The target is a Schistosomatidae superoxide dismutase copper/zinc binding domain-containing protein.

Target sequence: MMLYIYILLFITNVKGSGRFPQCFQNVHSIASFIGPQYSGNVYFTKHGSSLTVTGHLSGFPRYTWLGVHIHEYGALGNGCNDAGPHFNPFNSDHGGLTGSPRHPGDFGNHYVDQNGILTLDFNVDISSITKFNGFLGRALVIHEKEDDLGTMGNDGSRKTGNSGKRLTCAVVGVWKAP

Starting minibinder: SVHVKVTIGNTDGWTKEQLDSAIDAVQGIRRALLIIAASGKTSPKERKRLLREIKKLKKMIKKLIAKYDQ

Co-folded model of the target and the binder:
């Protein structure tokens, strides 16, 4: 009797598919940049602990590398300043897409071609931020300048990569898996 | 350590396609050097050297874009 009650309670907990984190395991998400100047979609596709980030965005200054980051809040007002600082749940210094130190949403630099098209096509590990539901509900922000990847030895480099003004931003929202 | 030498000769008579390809190539090299400079394996002395090389490549790219826009 007592052993069966223990097993039933354990099975019921496991039947919930391992709580809320499992509910988000394969969720595809989208950041939609809606003009007039900058437009396009960025898709976030989850494969285990890896997130593939892909998109083509138009309206950017050609022949440049632009810094791209996740900011803490999904608030887009005041020229994207309402999005707050870089998402930094571990109080780390700024870095690039790989290596250490870095913020979880430090996506490094991405190229704008001769037609003003910014292309995103990279992977990022999100195992450390599963308890925060990854990047859901936060802001993807495209900056005016190249991110220095923390190389300049000053406070701006260690905090933001000196990427300059926020050109445009979009909320990372839940999207229907294809 | 990583040492890259980029040389662009006379660009007179280059097409926009040739200039576009050259701009993209030099930008790719410059990005690769920045990633190496940001690596935790890169000493402060080597990082400073790479940042100087990156600056030279930025100047070259600016000249190529100006030619493209002619």
């Amino acid at each position: 009797m007592m052993l069966y009650i223990y097993i039933l309670l354990f099975i019921t907990n496991v039947k919930g598919s391992g709580r809320f984190p499992q509910c988000f395991q394969n969720v595809h998400s989208i950041a939609s940049f809606i003009g007039p100047q900058y437009s396009g979609n960025v898709y976030f596709t989850k494969h285990g602990s890896s997130l593939t980030v892909t998109g083509h965005l138009s309206g950017f200054p050609r022949y440049t590398w632009l810094g791209v980051h996740i900011h803490e809040y999904g608030a887009l007002g005041n020229g994207c300043n309402d999005a707050g600082p870089h998402f930094n749940p571990f109080n780390s210094d700024h870095g690039g897409l790989t290596g250490s130190p870095r913020h979880p949403g430090d996506f490094g630099n991405h190229y704008v071609d001769q037609n003003g098209i910014l292309t995103l096509d990279f992977n990022v590990d999100i195992s450390s931020i599963t308890k925060f539901n990854g990047f859901l509900g936060r802001a993807l922000v495209i900056h005016e300048k190249e991110d220095d990847l923390g190389t300049m030895g000053n406070d701006g480099s260690r905090k933001t990569g000196n990427s300059g003004k926020r050109l445009t931003c979009a909320v990372v929202g839940v999207w229907k898996a294809p | 350590s990583v040492h890259v030498k980029v040389t662009i000769g006379n660009t007179d008579g280059w097409t926009k396609e040739q200039l576009d390809s050259a701009i993209d190539a030099v930008q790719g090299i410059r990005r690769a050097l920045l990633i190496i400079a940001a690596s935790g394996k890169t000493s402060p002395k080597e990082r400073k050297r790479l940042l100087r090389e990156i600056k030279k490549l930025k100047k070259m790219i600016k000249k190529l874009i100006a030619k493209y826009d002619q």

All structures and binding outcomes here are computed predictions, not measurements.

## Mutant 1: p.Ile35Trp

Ile35, on the binder's first helix, only grazes target Leu149. As a result of p.Ile35Trp, predicted affinity drops sharply. No reliable binding pose emerges, perhaps because the bulky indole lacks room. The starting sequence remains the working design.

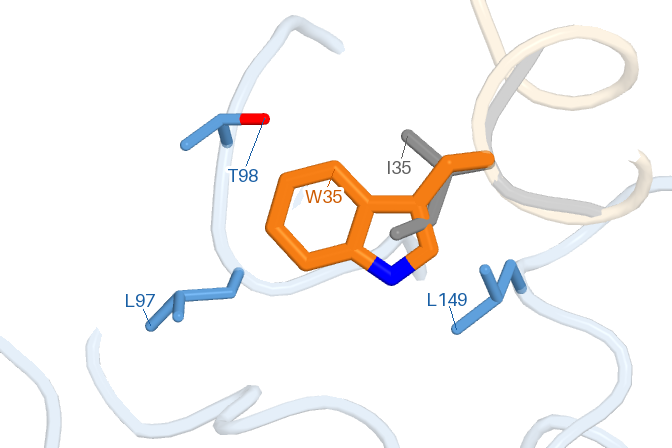
The p.Ile35Trp site, with the old side chain gray, the new one orange, and target Leu97, Thr98 and Leu149 blue. Here and below, any dashes link polar atoms that lie close in one sampled model; the description keeps to bonds found in a majority of the models.

## Mutant 2: p.Ile23Tyr

Binder Ile23, in helix 1, rests against target Tyr63. Checked in silico, p.Ile23Tyr looks like a major downgrade and is discarded. The binder cannot be placed with confidence, suggesting that a long, polar-tipped ring does not fit where isoleucine does.

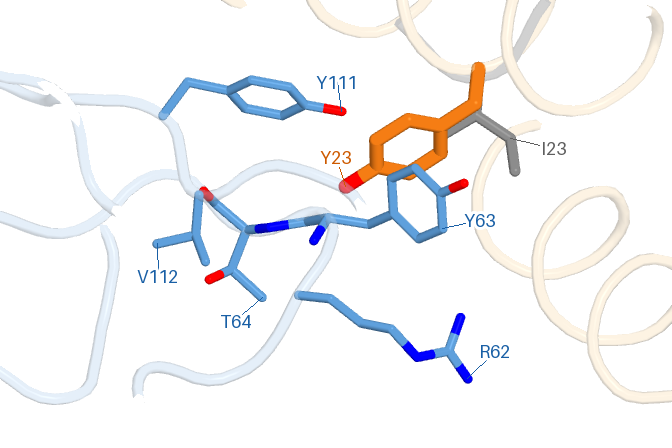
Mutation p.Ile23Tyr with target Arg62, Tyr63 and Tyr111.

## Mutant 3: p.Arg30Lys

Binder Arg30, in helix 1, forms a salt bridge with target Glu146. The way I read the prediction, p.Arg30Lys is a large gain for binding, and it enters the working design. Lysine keeps the bridge, the pose shifts, and binder Ile29 meets target Ile7. The slimmer cation may allow better seating without sacrificing the charge pair.

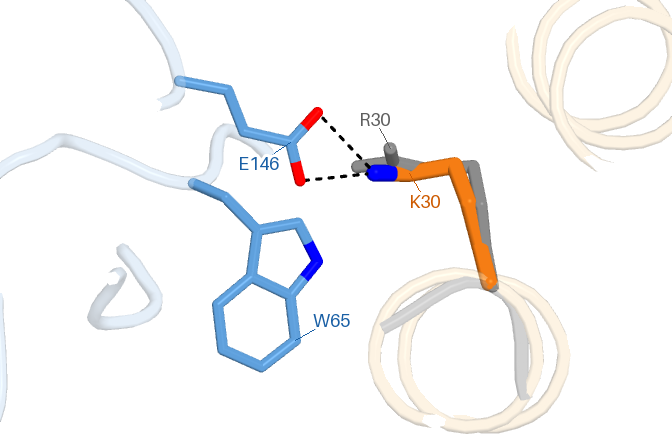
Mutation p.Arg30Lys with target Trp65 and Glu146.

## Mutant 4: p.Lys30Trp

The binder's new Lys30 pairs with target Glu146. Given p.Lys30Trp, the mutant is expected to fall far short of the working design in binding. Its pose is uncertain, plausibly because tryptophan removes the charge while adding bulk. Lysine stays.

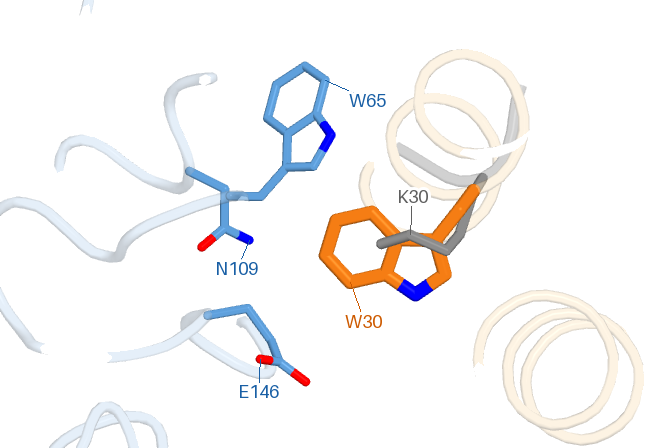
Mutation p.Lys30Trp with target Trp65, Asn109 and Glu146.

## Mutant 5: p.Glu17Asp

Binder Glu17, in helix 1, has no lasting contact with the target. After p.Glu17Asp, predicted affinity holds. Aspartate makes no stable contact either, so the acid's length probably matters little. The working design keeps glutamate.

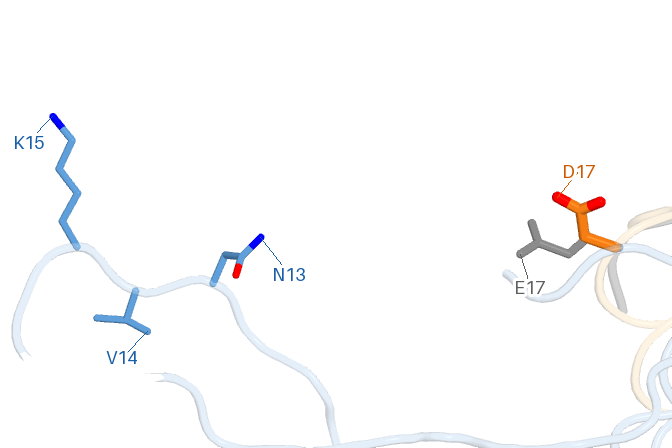
Mutation p.Glu17Asp with target Asn13, Val14 and Lys15.

## Mutant 6: p.Asp24Tyr

Binder Asp24, in helix 1, lies against target Tyr111 and hydrogen-bonds to it. In silico, p.Asp24Tyr looks like a downgrade and is dropped. Tyrosine still touches Tyr111, but that hydrogen bond disappears, the pose moves, and binder Tyr68 loses its bond to target Gln114. Ring packing apparently cannot replace these polar links.

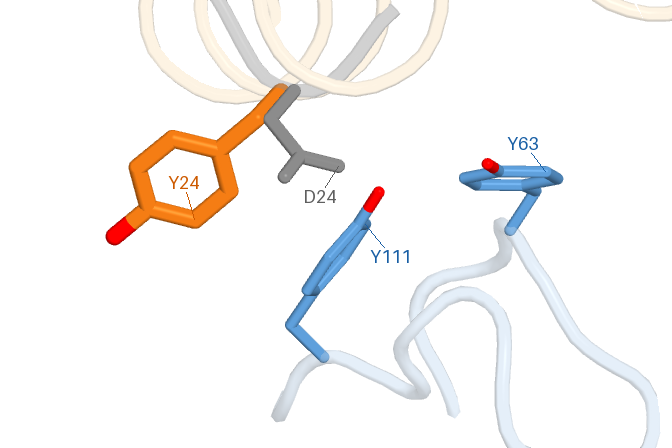
Mutation p.Asp24Tyr with target Tyr63 and Tyr111.

## Mutant 7: p.Asp20Asn

Binder Asp20, in helix 1, touches and hydrogen-bonds to target Tyr63 and Gln114. As I see it, p.Asp20Asn is a non-event for predicted binding, so aspartate stays. The similarly shaped amide retains the packing and the bond to Tyr63, suggesting that the lost bond to Gln114 is dispensable.

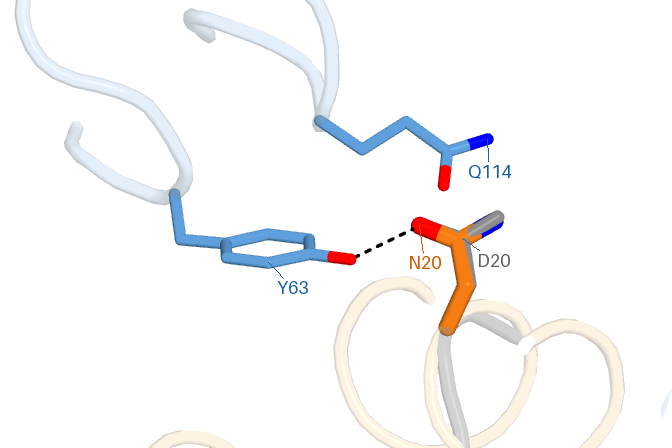
Mutation p.Asp20Asn with target Tyr63 and Gln114.

## Mutant 8: p.Gln27Ile

Binder Gln27, in helix 1, nestles against target Trp65 and Tyr111, hydrogen-bonding to Trp65 and the backbone of target Tyr63. With p.Gln27Ile, binding is expected to trail the working design by a wide margin. No dependable pose appears, likely because isoleucine's branched hydrocarbon cannot supply the amide's hydrogen bonds. Glutamine stays.

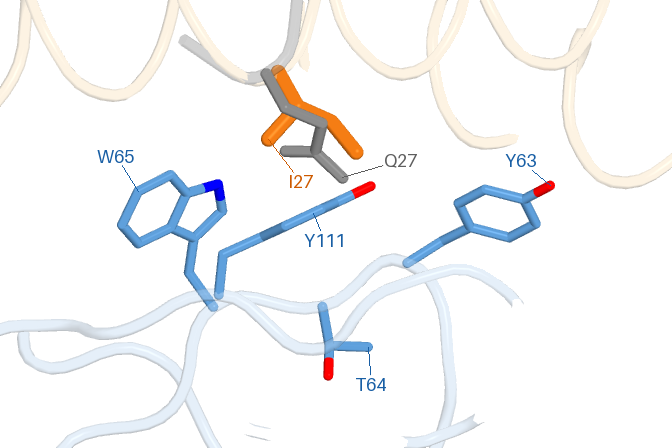
Mutation p.Gln27Ile with target Tyr63, Trp65 and Tyr111.

## Mutant 9: p.His3Trp

His3 sits in a binder loop and makes no persistent target contact. Following p.His3Trp, computed affinity is essentially unchanged. Tryptophan finds no regular partner either, which probably explains the indifference. Histidine is retained.

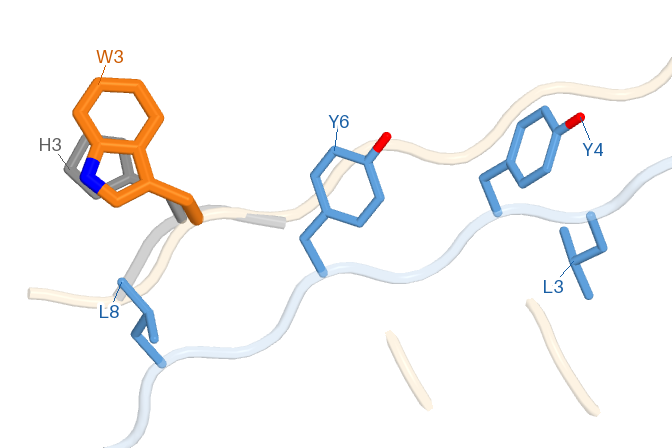
Mutation p.His3Trp with target Leu3, Tyr4, Tyr6 and Leu8.

## Mutant 10: p.Tyr68Arg

Binder Tyr68, in helix 2, leans on target Tyr63 and hydrogen-bonds to target Gln114. Checked computationally, p.Tyr68Arg looks like a severe downgrade and is rejected. Arginine bonds to Tyr63 but sits near target Arg62. Binder Asp20 lets go of Gln114, although binder Leu51 reaches target Thr151. Repulsion between positive charges and lost aromatic packing are the likely costs.

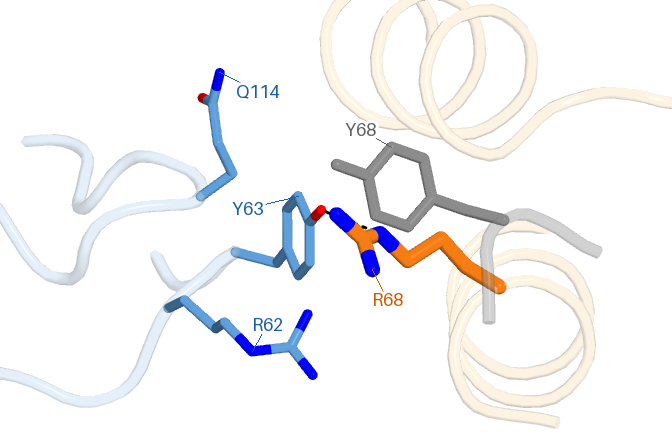
Mutation p.Tyr68Arg with target Arg62, Tyr63 and Gln114.

## Mutant 11: p.Gln27Arg

Binder Gln27 links helix 1 to target Tyr63, Trp65 and Tyr111. As a result of p.Gln27Arg, modelled affinity falls steeply, and glutamine again stays. As with isoleucine, no convincing pose results. Arginine can donate hydrogen bonds, so the site seems to need more than polarity: probably the size and geometry of a neutral amide.

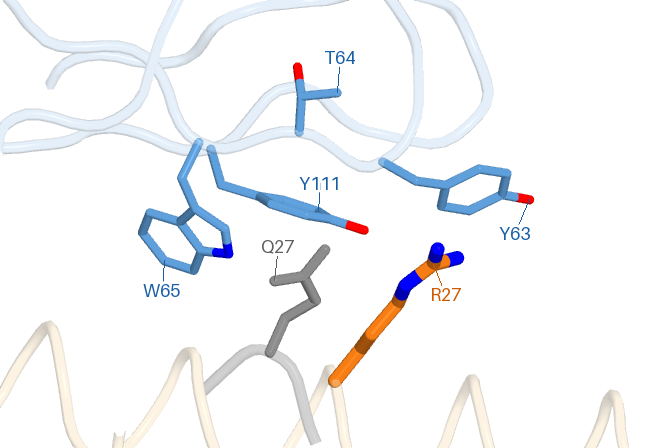
Mutation p.Gln27Arg with target Tyr63, Trp65 and Tyr111.

## Mutant 12: p.Ala22Val

Binder Ala22, in helix 1, does not consistently touch the target. To my eye, p.Ala22Val is a loss for predicted binding, so alanine remains. Valine also lacks a steady partner, while binder Leu51 picks up target Thr151. These contacts do not explain the loss; valine's weaker helix preference might.

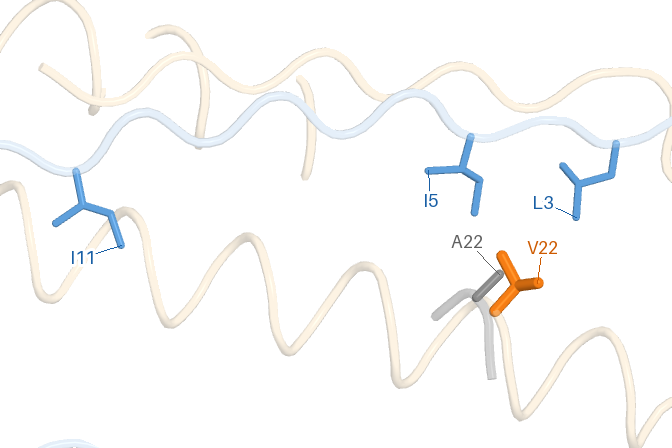
Mutation p.Ala22Val with target Leu3, Ile5 and Ile11.

## Mutant 13: p.Arg31Gln

Binder Arg31, in helix 1, lies against target Trp65. Given p.Arg31Gln, the mutant is expected to surpass the working design in binding, and it takes over, carrying Lys30 along. Glutamine touches both Trp65 and target Asn109, and binder Lys58 gains a salt bridge with target Glu146. A shorter, uncharged side chain may fit this surface more closely.

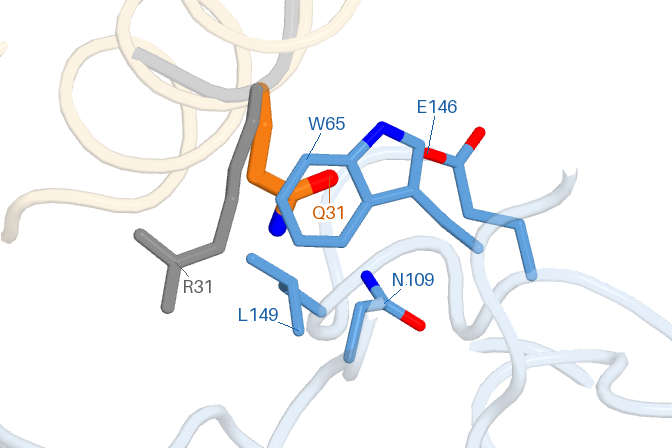
Mutation p.Arg31Gln with target Trp65, Asn109 and Glu146.

## Mutant 14: p.Gln31Met

Binder Gln31 now contacts target Trp65 and Asn109. Checked in silico, p.Gln31Met looks like a wash, so glutamine is kept. Methionine preserves those contacts and adds target Glu146, while binder Lys58 loses its bridge to that residue. These changes may cancel, and a flexible, neutral chain seems to matter more than the amide itself.

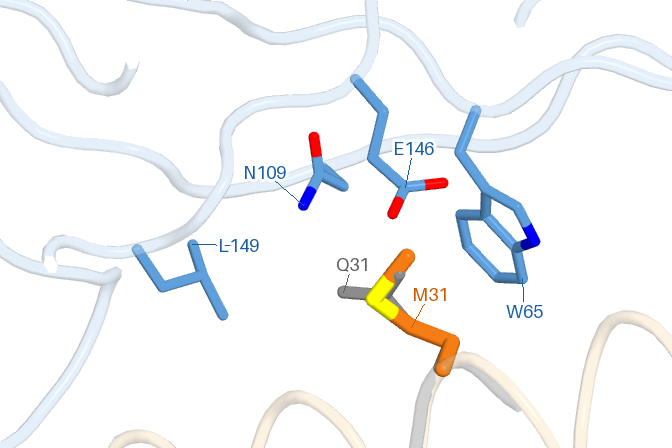
Mutation p.Gln31Met with target Trp65, Asn109 and Glu146.

## Mutant 15: p.Asp20Leu

Binder Asp20 offers both packing and hydrogen bonds to target Tyr63 and Gln114. My reading is that p.Asp20Leu is a loss for modelled binding, and it is set aside. Leucine touches both residues but bonds to neither, and binder Asp24 loses its packing against target Tyr111. Since asparagine is tolerated, the bond to Tyr63 looks like the valuable one.

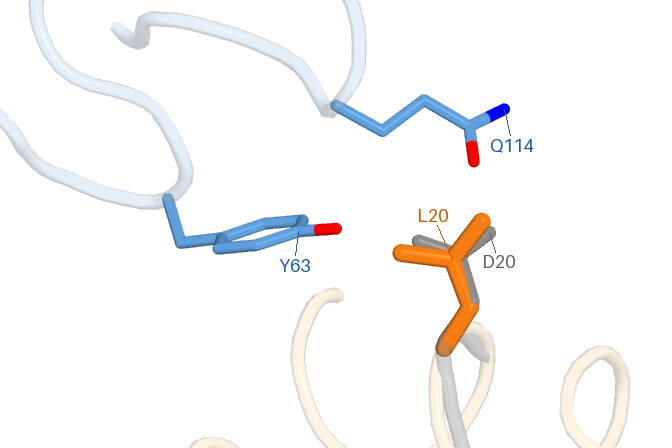
Mutation p.Asp20Leu with target Tyr63 and Gln114.

## Mutant 16: p.Ile65Pro

Binder Ile65, in helix 2, presses against target Tyr63. Given p.Ile65Pro, the mutant is expected to bind far less well than the working design, which keeps isoleucine. Proline loses that contact, binder Asp20 releases target Gln114, and binder Lys58 parts from target Glu146. New contacts from binder Leu34 and Leu51 to target Asp148 and Thr151, respectively, do not compensate. Lacking a backbone amide hydrogen, proline probably distorts the helix.

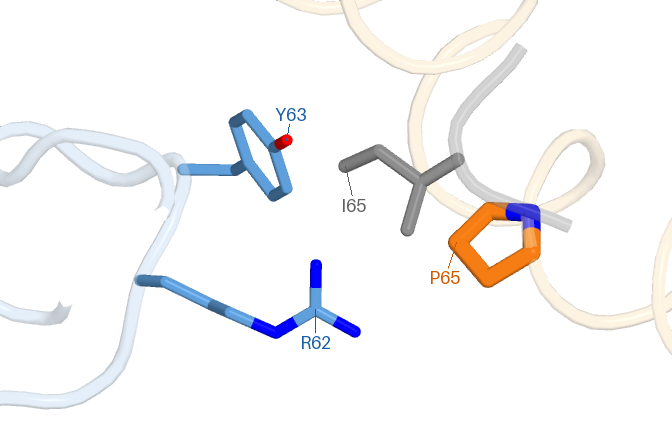
Mutation p.Ile65Pro with target Arg62 and Tyr63.

## The final design

The best design combines p.Arg30Lys and p.Arg31Gln. It is predicted to bind far better than the start, with a confidently modelled interface.

Final sequence: SVHVKVTIGNTDGWTKEQLDSAIDAVQGIKQALLIIAASGKTSPKERKRLLREIKKLKKMIKKLIAKYDQ

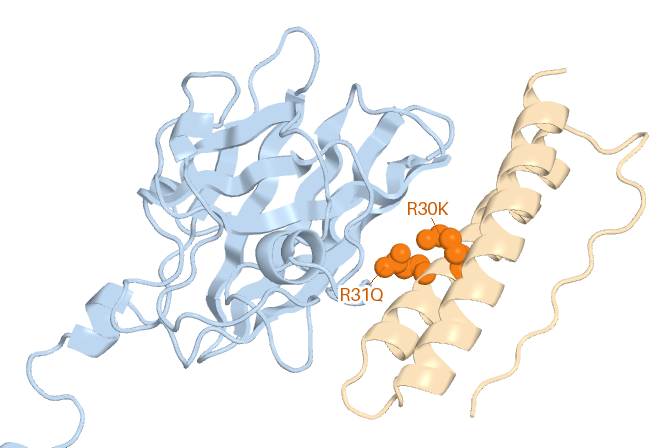
The final complex, with the target pale blue, the binder pale orange, and the side chains from p.Arg30Lys and p.Arg31Gln as orange spheres.

## What this target wants

The predictions favor a binder that meets the target's aromatic Tyr63, Trp65 and Tyr111 with well-placed hydrogen bonds as well as packing. On the binder, that means glutamine at 27, aspartate at 24, and aspartate or asparagine at 20, supported by Ile23, Ile65 and Tyr68 around target Tyr63. They also favor lysine over arginine at binder position 30, opposite target Glu146, and neutral, flexible glutamine or methionine at 31.

They disfavor large aromatics at binder positions 23, 24, 30 and 35, leucine at 20, and isoleucine or arginine at 27. They also argue against placing arginine at 68, near target Arg62, and against poor helix formers at 22 and 65. The mutations at 3 and 17, which lack steady target contacts, bring no predicted benefit.